Student: The target is the ribosome-associated translation inhibitor RaiA from Spirochaetia: MNIEIRGVHHEVGEKEKDLINKKLGRLSFAEDGIVDLHFIIMKEKSGFKVESTVHFRWGHQFFLHADDHDVTKAIDLLFDKLEVAITKEKEKIKEHKGGVSPDKV

The starting nanobody is: QVQLQESGGGLVQPGGSLRLSCAASGTISDISFLGWYRQAPGKERELVASIYEGDETGYAESVEGRFTISRDNVKNTLYLQMNSLKPEDTAMYYCRDIDTNSWGQGTQVTVSS

Predicted complex (target, then binder):
Amino acid sequence: MNIEIRGVHHEVGEKEKDLINKKLGRLSFAEDGIVDLHFIIMKEKSGFKVESTVHFRWGHQFFLHADDHDVTKAIDLLFDKLEVAITKEKEKIKEHKGGVSPDKV
Amino acid sequence: QVQLQESGGGLVQPGGSLRLSCAASGTISDISFLGWYRQAPGKERELVASIYEGDETGYAESVEGRFTISRDNVKNTLYLQMNSLKPEDTAMYYCRDIDTNSWGQGTQVTVSS
């Protein structure tokens, strides 16, 4: 899994990198399925926007974002979303590989 | 800014059932990250159940098979059906719209004989 962290109108500090790296542990269950995990931390006039793009080795990708005036809270919120979304994506693809029904609704 | 209000909590005996509701005052898009969280006395708030795009559901291990999350997108209402309740399920239950980082005020669930 390749990790990239970039800033836009913002120099990404060591605290922010450390926070993201610590929170990657919440995604360790999907490490074998993720090829690329990219983060953008964007300074805006009244806060921060953090974005993430996730590329799976089976070809699927998605994009998430979160906003807060506090960069730490924006990162926390983004990881809450990532955990939910990645769990659902892995389950769908695992079911597809096993010849199981793709719809569990 | 979505406002959320939980209801349906109460006192129930072990093995009982409750259904929690979470009404939203604003518009919830079809692409909402919704969840139920709980906080027991002296513990951290934990995710119990989630629902997300395409009605995909997820559950904590401690409640899987006993709790069911669902939503009505027309009414902008999130539900948690809780069956086979245990004393360990005693907590303040909160609904959350993760997209807007909005929390309800909570509803107390107490499971005691």

Tutor: All structures here are modeled, so every effect on binding is a prediction rather than a measurement.

Student: With the nanobody numbered sequentially, what does Phe33→Tyr/Tyr52→Trp/Asn101→Tyr do?

Tutor: Phe33 in CDR1 rests against target Leu64, Lys81 and Val84, and Tyr52 in CDR2 against target Val84, Ala85 and Lys88. Asn101 in CDR3 grazes target Leu77. The variant ranks worse, so the start remains the incumbent, our best design so far. No reliable pose emerges, and no single replacement can be blamed.

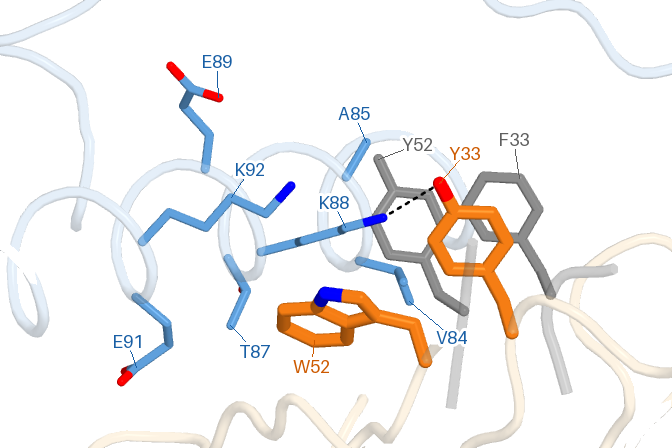
Tyr52→Trp/Phe33→Tyr near target Val84, Ala85 and Lys88, with old side chains gray, new ones orange and target residues blue. Each close-up shows one of several predicted models, with close polar atoms joined by dashes; the text counts only contacts that most of the models share.

Student: What about Tyr59→His in CDR2?

Tutor: Tyr59 has no consistent target contact. Predicted affinity is higher with histidine, and this becomes the incumbent. His59 hydrogen-bonds to target Glu91, probably adding a polar anchor on the helix.

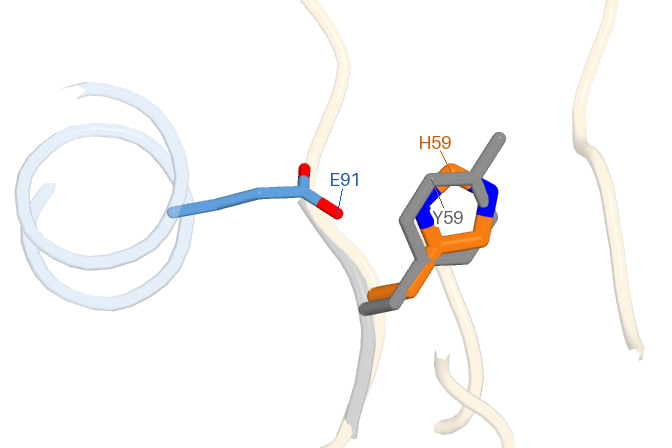
Tyr59→His beside target Glu91, with the old binder overlaid on the new pose.

Student: And Tyr52→Lys?

Tutor: This removes the ring lying on target Val84, Ala85 and Lys88. It scores far below the incumbent, with no convincing placement. The new positive charge may be repelled by that Lys88.

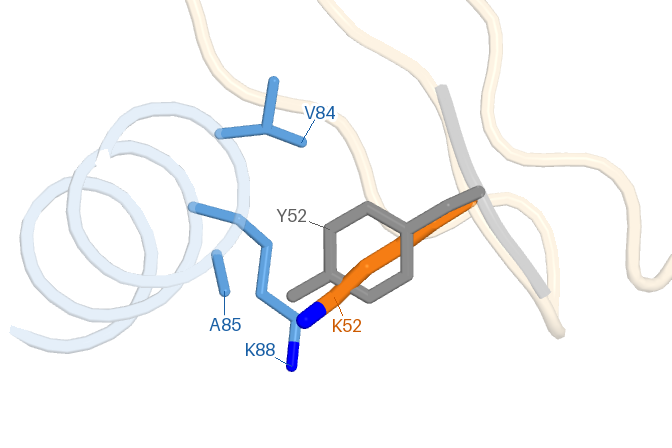
Tyr52→Lys overlaid on the earlier pose, near target Val84, Ala85 and Lys88.

Student: How does Tyr52→Phe/Glu53→Asn/His59→Tyr fare?

Tutor: Within CDR2, Tyr52 covers that same patch, Glu53 has no regular partner, and His59 bonds to target Glu91. The combination is computed to be strongly unfavorable, and its pose is uncertain. Undoing the histidine probably contributes, but the effects cannot be separated.

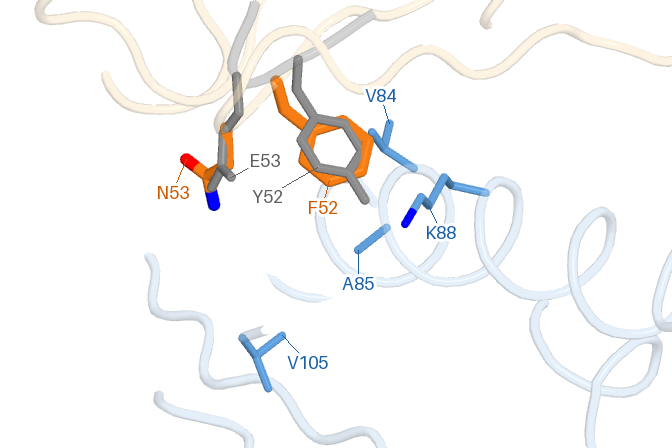
Tyr52→Phe/Glu53→Asn with target Val84, Ala85, Lys88 and Val105.

Student: What happens with Ser50→Ala?

Tutor: Ser50 in CDR2 sits against target Val84. Predicted affinity is much lower with alanine, and no dependable pose remains. Only a hydroxyl is removed, and the contacts don't explain so large a loss.

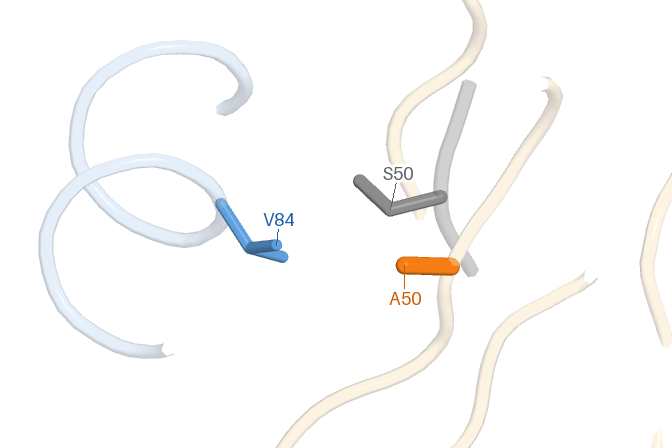
Ser50→Ala beside target Val84.

Student: And Gly58→Ala, in the same loop?

Tutor: Gly58 brushes target Thr87, Lys88 and Glu91. Alanine ranks worse and leaves the binding geometry unresolved. Perhaps a methyl group crowds the helix, or the loop needs glycine's flexibility.

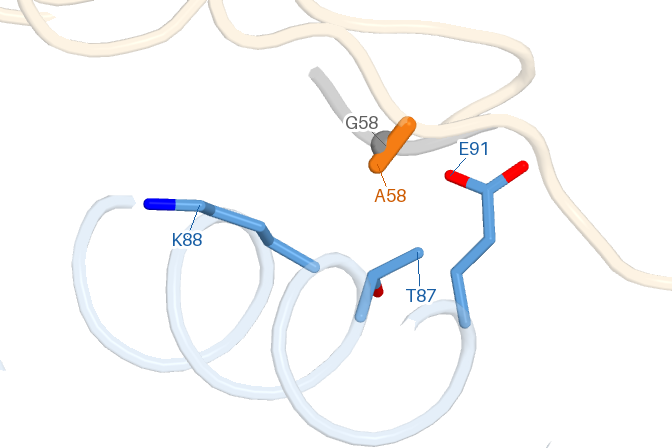
Gly58→Ala near target Thr87, Lys88 and Glu91.

Student: What comes of Ser50→Arg/Tyr52→Leu/Arg96→Gly?

Tutor: Ser50 and Tyr52 meet the patch around target Val84, while Arg96 in CDR3 lies against target Asp80 in a salt bridge. This step is predicted to destabilize the complex greatly, with no clear pose. Losing the bridge and crowding position 50 are plausible causes, though neither is isolated.

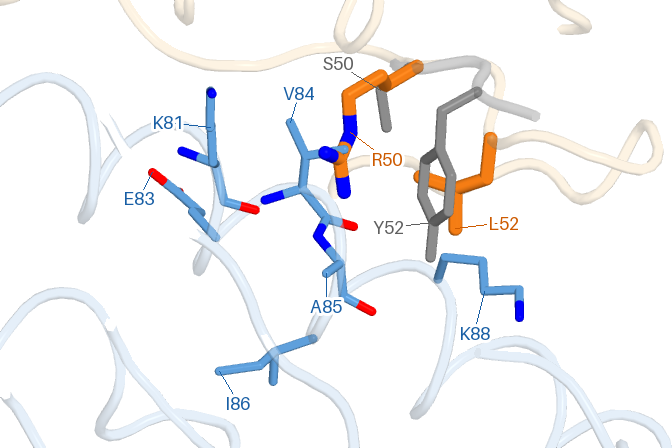
Tyr52→Leu/Ser50→Arg overlaid on the earlier pose, near target Glu83, Val84, Ala85 and Lys88.

Student: And Thr57→Arg/His59→Arg/Asp99→Thr?

Tutor: Thr57 in CDR2 skims target Lys88 and Glu91, binder His59 bonds to that glutamate, and Asp99 in CDR3 pairs with target Lys81. The variant ranks far worse and cannot be placed reliably. Together the replacements add positive charge, which may suit this lysine-rich helix poorly.

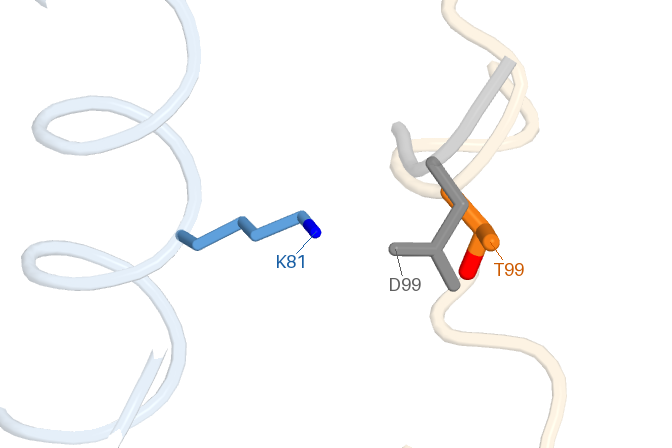
Asp99→Thr overlaid on the earlier pose, beside target Lys81.

Student: What does Phe33→Ile do?

Tutor: The ring spans target Leu64, Lys81 and Val84. Isoleucine scores below the incumbent, which still carries only Tyr59→His. The pose is uncertain, but a smaller, branched side chain may cover this nonpolar patch less well.

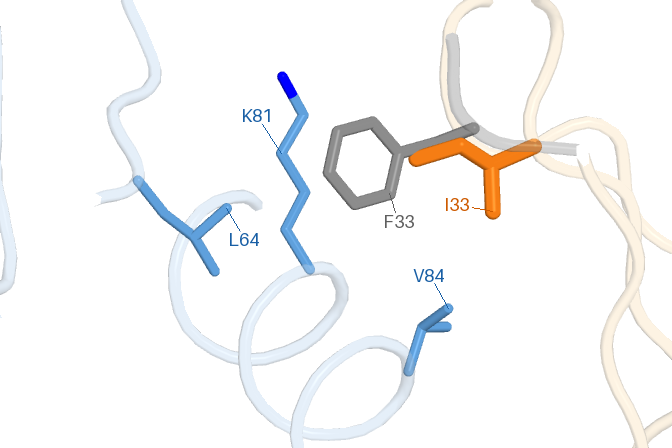
Phe33→Ile among target Leu64, Lys81 and Val84.

Student: How about Tyr52→Thr?

Tutor: Tyr52 still lies on target Val84, Ala85 and Lys88. Threonine is computed to be favorable and is kept. It retains the Lys88 contact, while binder Glu56 now meets target Lys92, Thr57 hydrogen-bonds to target Glu91, and framework Glu61 forms a salt bridge with target Lys90. A slimmer, uncharged residue may let the loop settle differently.

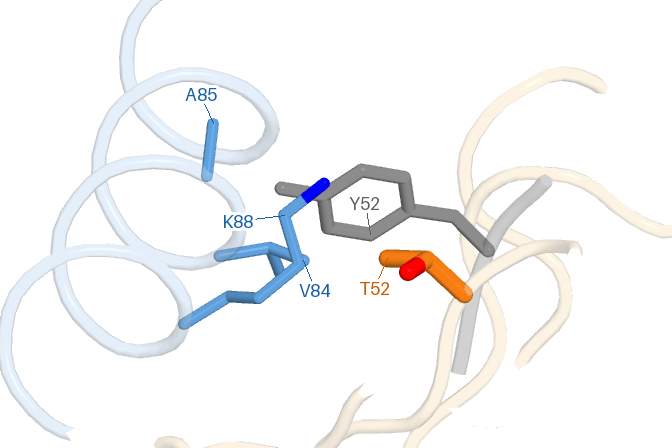
Tyr52→Thr near target Val84, Ala85 and Lys88.

Student: And Phe33→Trp/Ser50→Gly/Asn101→Gly?

Tutor: Phe33 covers target Leu64, Lys81 and Val84, binder Ser50 meets that valine, and Asn101 now lacks a lasting contact. This step ranks better and gives the new incumbent. Trp33 keeps the ring's contacts and adds target Ala85, while Gly50 and Gly101 graze target Val84 and Leu77, respectively. Binder Glu64 reaches target Glu91, but Glu56's packing with target Lys92 and Thr57's hydrogen bond disappear. Gly50 might make room for the larger ring, though credit belongs to the set.

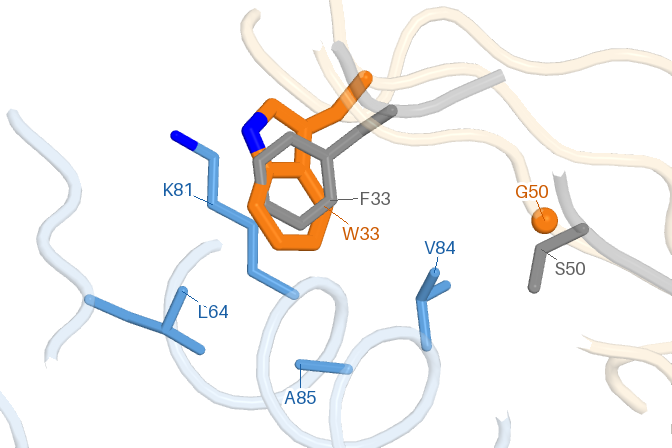
Phe33→Trp/Ser50→Gly with target Leu64, Lys81, Val84 and Ala85.

Student: What follows from Glu56→Arg?

Tutor: Glu56 in CDR2 leans on target Lys88 and forms salt bridges with it and Lys92. Predicted affinity is lower with arginine. Binder Thr52 gains a hydrogen bond to target Lys88, but Arg56 puts positive charge near that lysine, probably exchanging attraction for repulsion.

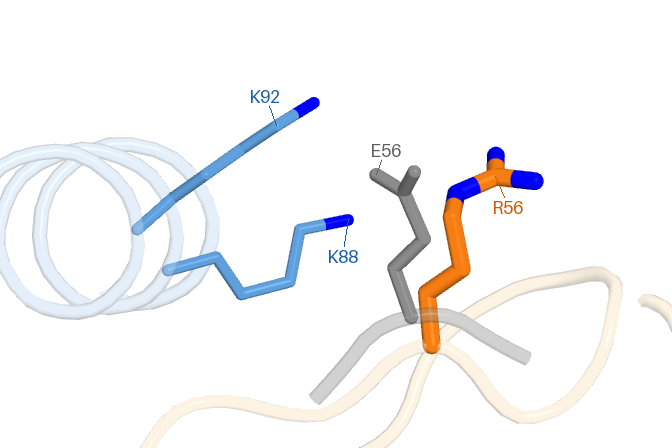
Glu56→Arg beside target Lys88 and Lys92.

Student: And Ile98→Arg in CDR3?

Tutor: Ile98 nestles against target Asp80 and Lys81. The replacement is computed to be highly unfavorable, and no trustworthy pose results. A long, charged side chain probably cannot reproduce isoleucine's compact nonpolar fit.

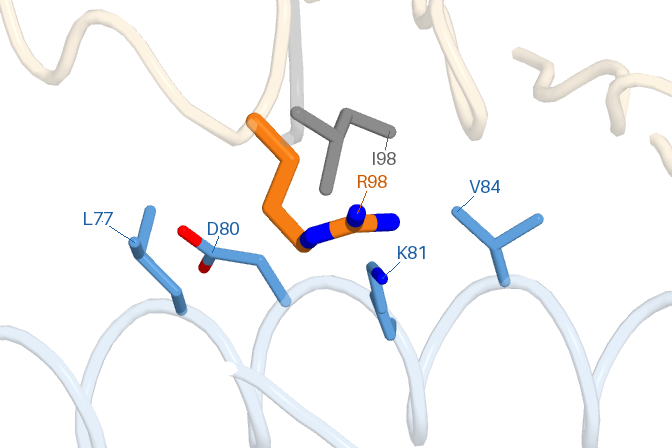
Ile98→Arg overlaid on the earlier pose, near target Leu77, Asp80, Lys81 and Val84.

Student: How does Thr57→Tyr compare?

Tutor: Thr57 only skims target Lys88 and Glu91. Tyrosine scores below the incumbent. It makes the same light contacts, which leave the decline unexplained.

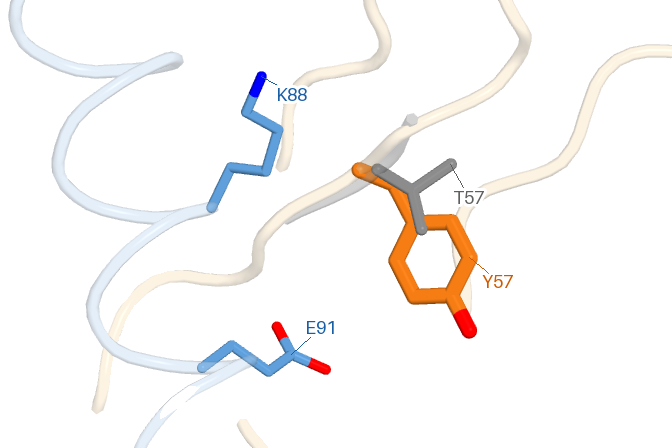
Thr57→Tyr near target Lys88 and Glu91.

Student: What about Thr52→Met?

Tutor: In the incumbent, Thr52 lightly touches target Val84 and Lys88. Predicted affinity is about unchanged, so threonine stays. Methionine fits against target Val84, Ala85 and Lys88, and His59 gains packing with target Glu91. However, Glu56 loses its packing with target Lys88, and binder Glu64 nears the like-charged target Glu95, so gains and losses may cancel.

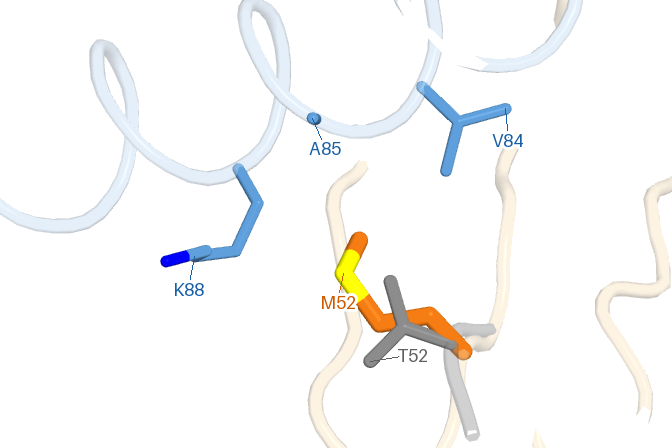
Thr52→Met with target Val84, Ala85 and Lys88.

Student: And Thr100→Val?

Tutor: Thr100 in CDR3 brushes target Lys73 and Leu77. Valine is predicted to stabilize the complex and is carried forward. Its contacts stay just as light, and Asp99 loses its salt bridge to target Lys81, so the contacts don't account for the gain.

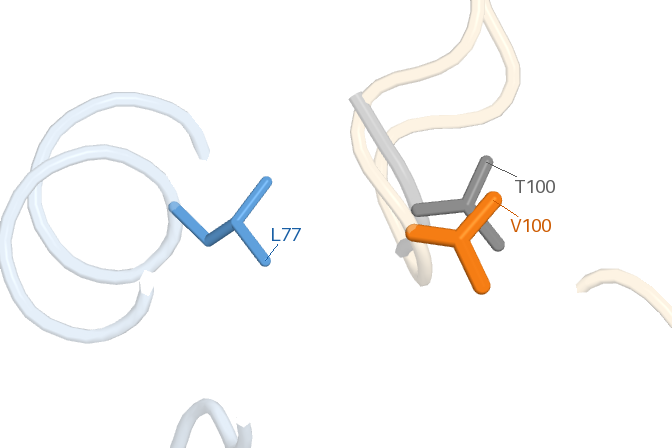
Thr100→Val beside target Leu77.

Student: What does Ile98→Thr do?

Tutor: Ile98 still rests on target Asp80 and Lys81. Threonine ranks far worse. It merely grazes target Leu77 and Lys81, suggesting that a shorter, polar side chain cannot fill isoleucine's place.

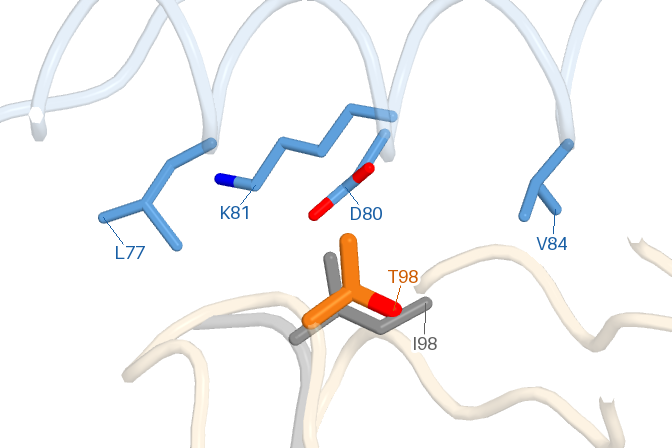
Ile98→Thr near target Leu77, Asp80, Lys81 and Val84.

Student: Which design is best overall?

Tutor: The incumbent carrying Phe33→Trp/Ser50→Gly/Tyr52→Thr/Tyr59→His/Thr100→Val/Asn101→Gly, whose predicted affinity is far higher than the start's. Its interface is modeled with confidence, and its sequence is: QVQLQESGGGLVQPGGSLRLSCAASGTISDISWLGWYRQAPGKERELVAGITEGDETGHAESVEGRFTISRDNVKNTLYLQMNSLKPEDTAMYYCRDIDVGSWGQGTQVTVSS

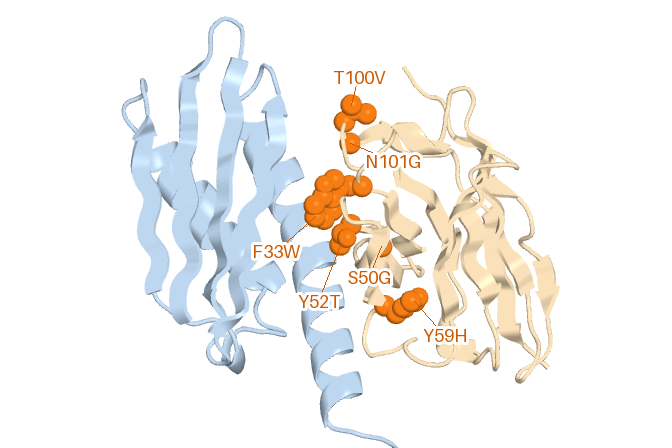
The whole final complex, with the target pale blue, the binder pale orange and side chains that differ from the start as orange spheres.

Student: So what does this target want from a binder?

Tutor: The predictions favor nonpolar packing along the target helix, flanked by complementary polar groups. A large aromatic at binder position 33 covers target Leu64, Lys81, Val84 and Ala85, here accompanied by glycine at 50. Ile98 supplies compact hydrophobic bulk against target Asp80 and Lys81, and framework Leu47, never varied, lies on target Glu83 and Val84. At position 52, uncharged threonine or methionine suits the spot beside target Lys88.

Around these, the models favor an acidic Glu56 facing target Lys88 and Lys92, and His59 hydrogen-bonding to target Glu91. Arg96 pairs with target Asp80, and framework Glu61 and Glu64 with target Lys94, although Glu64 also sits near the like-charged target Glu91 and none of these is tested alone.

The predictions argue against positive charge at 52 or 56, arginine or threonine at 98, isoleucine at 33, tyrosine at 57, and alanine at 50 or 58.